Mutating a minibinder against a GNAT family acetyltransferase

The target was an acetyltransferase (GNAT) family protein from Propionibacteriales.

Target sequence: MDWSLEVRVDRRLEEELTEQLVSFNRAASPVVDVRFEPDNLKSEPVQVYAVTGDGSLIGGCVGRVERVWHWLTVDLMWVDRTWAGRGIGSALLAALEHEGRSRGCRWSDVTTFDFQAPDFYRKQGYKEYGVKHNYPPGHSNHFLRKDL

Starting binder sequence: SLSEEVQAIMASFFRDPAAVQKLLEVVKKDDPQEVAEAIFDYQEGMGKIEKFSFLSQLRERMEKEQKEGNVSEEELAAVIEVLEIAADLVAEQ

All structures and binding effects described here were predicted computationally, and none is an experimental finding.

The first mutant combined K48A and I49F, and the prediction placed it far below the starting design, which remained the incumbent. In binder helix 4, Lys48 had formed a salt bridge with target Glu14, while Ile49 had rested against target Thr18 and Phe36. The mutant could not be positioned reliably, so lost charge pairing and crowding by the new ring were only possible explanations.

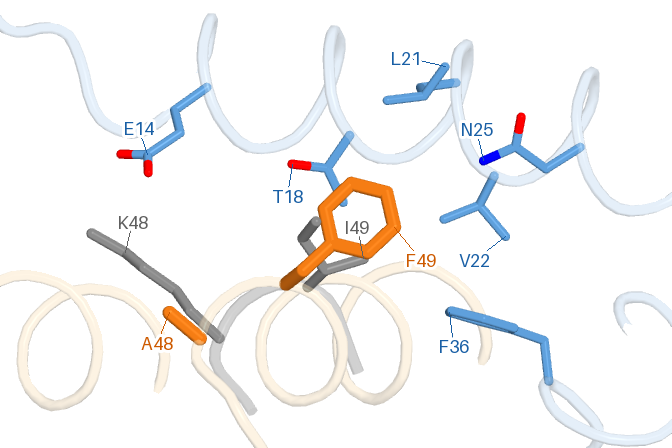
I49F and K48A near target Glu14, Thr18 and Phe36, with old side chains gray, new ones orange and target residues blue. In every panel, a dashed line is a polar contact in that particular model; the text follows the consensus of the predictions, so the two can differ.

The R15Q and M46Y mutant was expected to bind about as well as the incumbent and was not kept. Binder Gln15 hydrogen-bonded to target Asp39, giving up arginine's salt bridge with target Glu44 but also its unfavorable proximity to target Arg67, changes that may have cancelled. In the binder loop, Tyr46 touched target Leu41 and Lys42 just as methionine had.

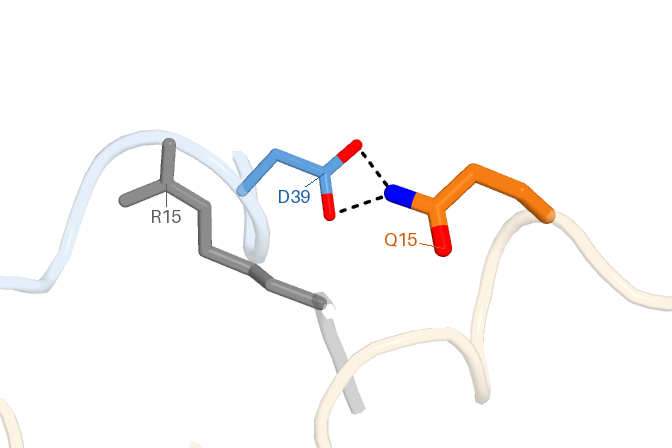
R15Q beside target Asp39, with the old binder laid onto the new pose.

With A91Y in place, the binder was predicted to outperform the incumbent, and the mutation was kept. In helix 5, alanine had touched only target Arg11, whereas tyrosine also reached target Val9 and Glu14, probably burying more surface. Elsewhere, binder Phe14 replaced Phe13 against target Pro38, and binder Arg15 switched its salt bridge from target Glu44 to Asp39.

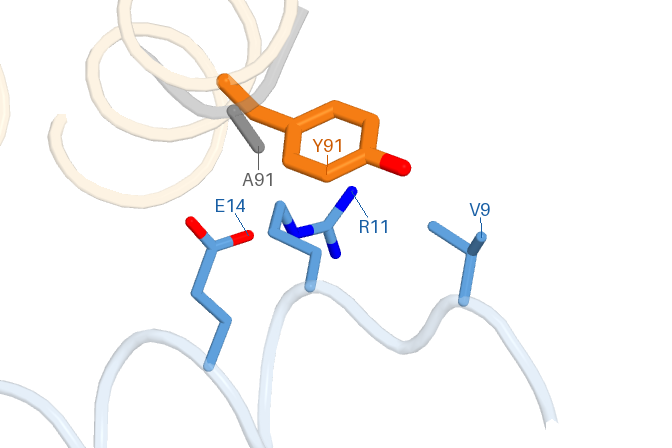
A91Y with target Val9, Arg11 and Glu14.

Modelling of E50F, S53W and R59H put the mutant below the incumbent. In helix 4, Glu50 had paired with target Arg35, Ser53 had lain against target Phe36, and Arg59 had paired with target Glu19. No dependable complex emerged, but removing complementary charges while adding large rings plausibly spoiled the fit.

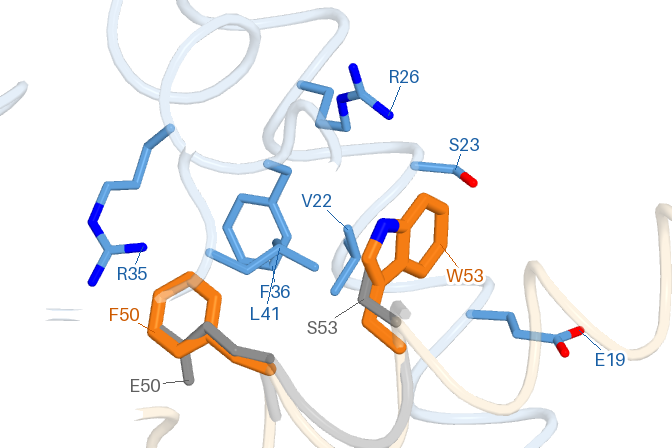
E50F and S53W among target Val22, Arg35, Phe36 and Leu41.

The A19K and F52Y mutant was expected to bind more tightly and became the incumbent. Binder Tyr52 lay against target Glu15 and Thr18, as phenylalanine had, and added packing and a hydrogen bond with target Glu14. Binder Glu84 and Ala87 also engaged target Arg11. Lys19, in helix 2, made no lasting contact, although its charge may have suited this acidic site, so neither mutation could take sole credit.

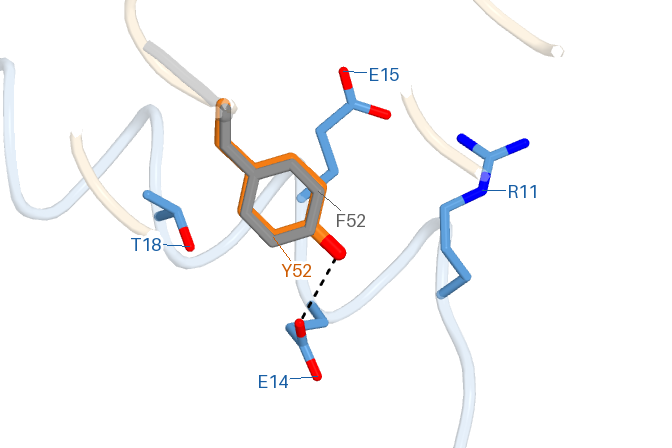
F52Y with target Arg11, Glu14, Glu15 and Thr18.

With E68K, the binder fell far short of the incumbent in the prediction. Neither side chain at this helix 4 position held a contact with the target. Binder Lys19 came near the similarly charged target Lys42, and binder Phe13 displaced Phe14 at target Pro38, but these shifts did not clearly explain so large a loss.

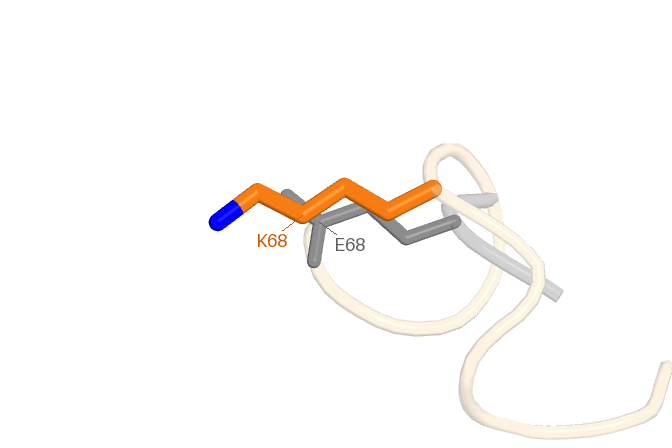
E68K, with no target residue close enough to draw.

Modelling of K51G, Y52F, S56R and E60K placed the mutant above the incumbent, and all four helix 4 mutations were carried forward. Binder Ser56 had hydrogen-bonded to target Glu19; arginine still touched that residue and formed salt bridges with target Glu15 and Glu16. Binder Lys60 paired with target Glu19, where glutamate had found no partner. Binder Phe52 lost the hydrogen bond but retained its packing, and position 51 stayed off the interface. Positive charge facing an acidic target helix was a likely benefit, though it was not tested alone.

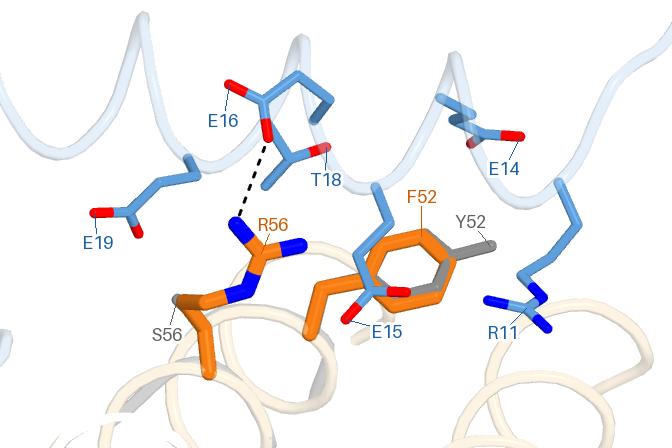
Y52F and S56R facing target Glu14, Glu15, Glu16, Thr18 and Glu19.

The A38G, K67A and Y91A mutant was predicted to bind more tightly and took over as incumbent. Returning to alanine at binder position 91 surrendered target Val9 and Glu14, leaving only Arg11. Binder positions 38 and 67 had no stable contacts before or after. Although binder Arg15 regained packing against target Asp39, the contacts did not account for the improvement.

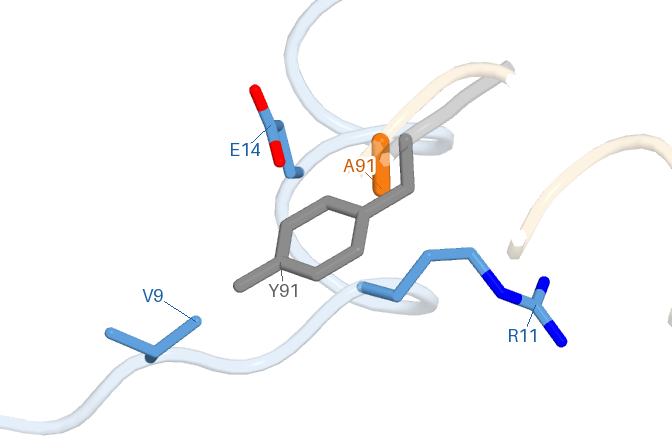
Y91A with target Val9, Arg11 and Glu14.

With I49V, E50D, F52I and A87L, the modelled binder underperformed the incumbent. Binder Val49 kept isoleucine's partners. The shorter Asp50 still paired with target Arg35 but no longer reached target Phe36, and binder Ile52 lost target Glu14. Binder Leu87 touched target Glu15 instead of Arg11. Thinner packing along helix 4 may have been the cost.

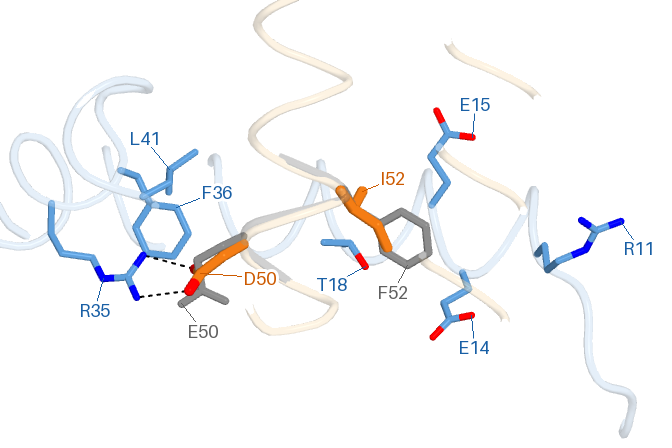
E50D and F52I with target Glu14, Glu15, Thr18, Arg35 and Phe36.

The calculation for M46Y, K48G and K60R put the mutant far below the incumbent. Binder Tyr46 added a hydrogen bond to the backbone of target Lys42, but neighboring Gly45 lost its backbone-to-backbone bond with target Ser43. Binder Arg60 preserved the pairing with target Glu19, whereas Gly48 abandoned the one with target Glu14. That lost bridge, glycine's tendency to loosen helices and the disturbed loop were all possible causes.

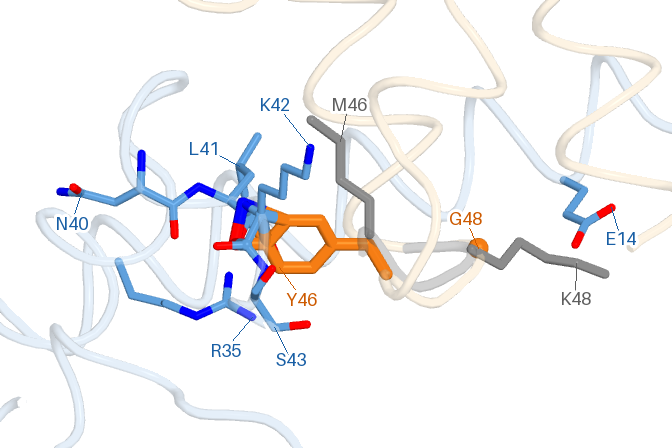
M46Y and K48G near target Glu14, Leu41, Lys42 and Ser43.

The F52L mutant was expected to bind less tightly than the incumbent. Binder Phe52 had spanned target Glu14, Glu15 and Thr18, while leucine reached only Thr18. Binder Arg56 also lost its bridge to target Glu15, and binder Glu84 its bridge to target Arg11. This single mutation suggested that hydrophobicity alone was insufficient here, and that a broad ring better covered the carbon portions of these polar side chains.

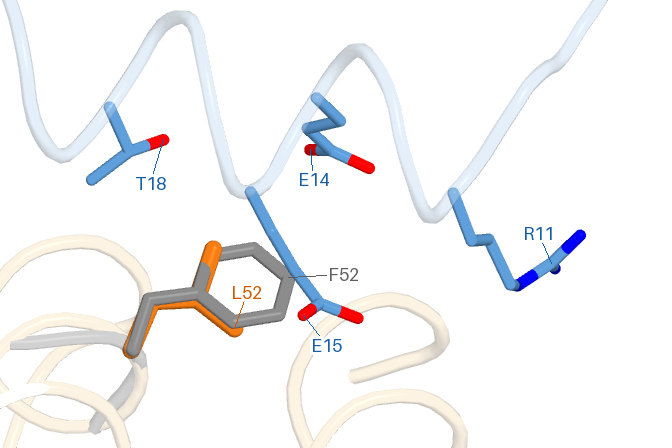
F52L beside target Arg11, Glu14, Glu15 and Thr18.

With Y42W, Q57Y and A87E, the binder was predicted to trail the incumbent by a wide margin. Trp42, in helix 3, retained the contacts with target Lys42. Binder Tyr57 kept glutamine's contacts with target Phe36 and Pro38 and added target Arg26 and Leu41. However, binder Glu87 traded alanine's packing against target Arg11 for a place near the negative target Glu15, and binder Glu84 lost its bridges to target Arg11 and Arg12. Poorer charge matching may have outweighed the added contacts.

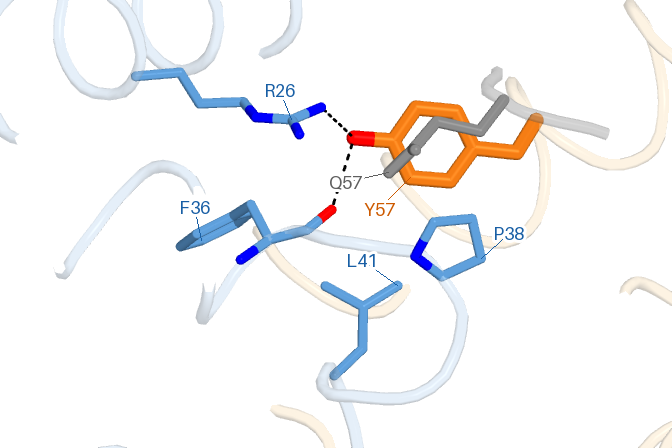
Q57Y among target Arg26, Phe36, Pro38 and Leu41.

Modelling of F14V placed it below the incumbent. In helix 1, valine still touched target Pro38 and also met target Asp39, while binder Arg15 lost its packing against that aspartate. Aromatic rings stack well on proline, and the small, branched valine was probably a poor substitute.

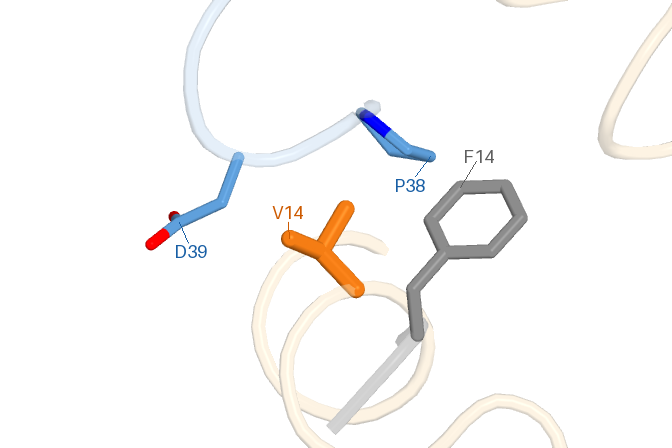
F14V beside target Pro38 and Asp39.

The A11S, R56A, K60V and A87S mutant was expected to bind more weakly than the incumbent. Binder Ala56 and Val60 gave up the salt bridges to target Glu15, Glu16 and Glu19. Binder Ser11 lost only a glancing contact with target Asp39, and binder Ser87 left target Arg11 to hydrogen-bond with target Glu15. The result fitted a role for positive charge on helix 4, although binder Glu84 also lost its bridges.

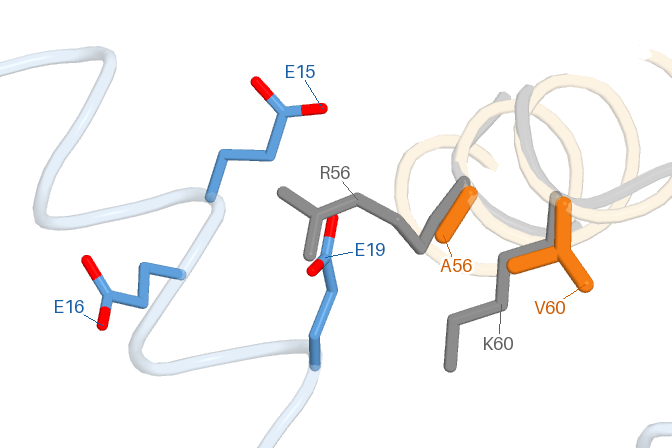
R56A and K60V facing target Glu15, Glu16 and Glu19.

With R15Y, G45T, E50Q and A91D, the binder fared far worse than the incumbent in the prediction, and its placement was uncertain. The mutations removed the charges that had paired with target Asp39 and Arg35, and put an acid where alanine had touched target Arg11. They also replaced the loop glycine whose backbone had bonded to target Ser43, perhaps in a conformation that threonine could not easily adopt.

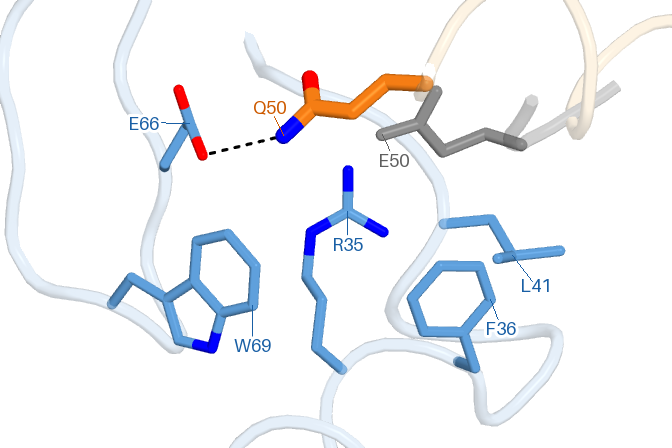
E50Q near target Arg35, Phe36 and Leu41.

The calculation for K48L, F54A and E84L left the mutant far below the incumbent, without a trustworthy bound structure. Binder Lys48 had paired with target Glu14, binder Phe54 had covered target Leu41, and binder Glu84 had bridged target Arg11 and Arg12. Every mutant lacking binder Lys48 did much worse, but each carried other mutations too.

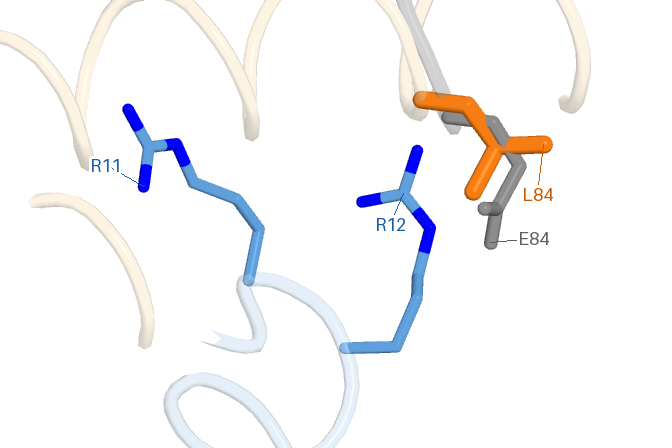
E84L beside target Arg11 and Arg12.

The R15K, S53F and D88Y mutant was expected to bind far less tightly than the incumbent, and no reliable binding arrangement was found. Lysine conserved the charge that had faced target Asp39, but tyrosine removed the one paired with target Arg11. Like tryptophan earlier, phenylalanine may have been too large for the space binder Ser53 occupied beside target Phe36.

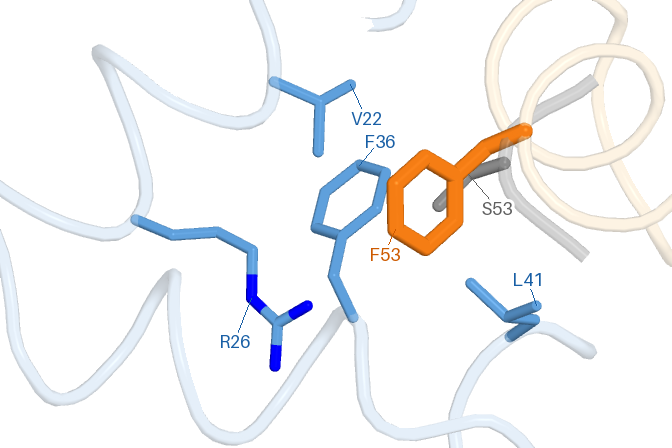
S53F among target Val22, Arg26, Phe36 and Leu41.

The best design overall carried A19K, A38G, K51G, S56R, E60K and K67A. It was predicted to be far better than the start, with a confidently modelled interface.

Final binder sequence: SLSEEVQAIMASFFRDPAKVQKLLEVVKKDDPQEVAEGIFDYQEGMGKIEGFSFLRQLRKRMEKEQAEGNVSEEELAAVIEVLEIAADLVAEQ

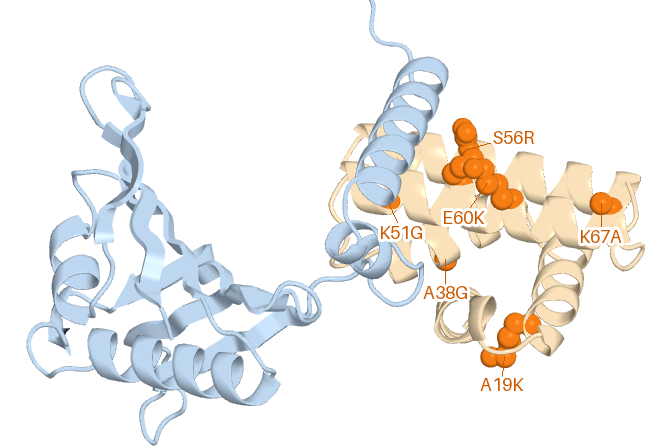
The final complex, with the target pale blue, the binder pale orange and side chains that differ from the start as orange spheres.

The predictions favored a binder whose helix 4 answered the target's acidic helix with positive charge: Lys48 for target Glu14, Arg56 for target Glu15 and Glu16, and Lys60 for target Glu19. Acidic side chains met the target's arginines, with binder Glu50 at Arg35, Glu84 at Arg11 and Arg12, and Asp88 at Arg11. Single mutations supported aromatic rings at binder positions 14 and 52, while tyrosine at 91 helped once but was absent from the best design. That design also kept binder Ile49 and the small Ser53 against target Phe36, Phe54 against target Leu41, Gly45 beside target Ser43, and Arg15 paired with target Asp39.

The predictions disfavored aliphatic replacements at binder positions 14 and 52 and, for unclear reasons, lysine at 68. Less certainly, because those mutations came in groups, they argued against removing the salt bridges, placing bulky rings at binder positions 49 or 53, and adding an acid at 87 near target Glu15.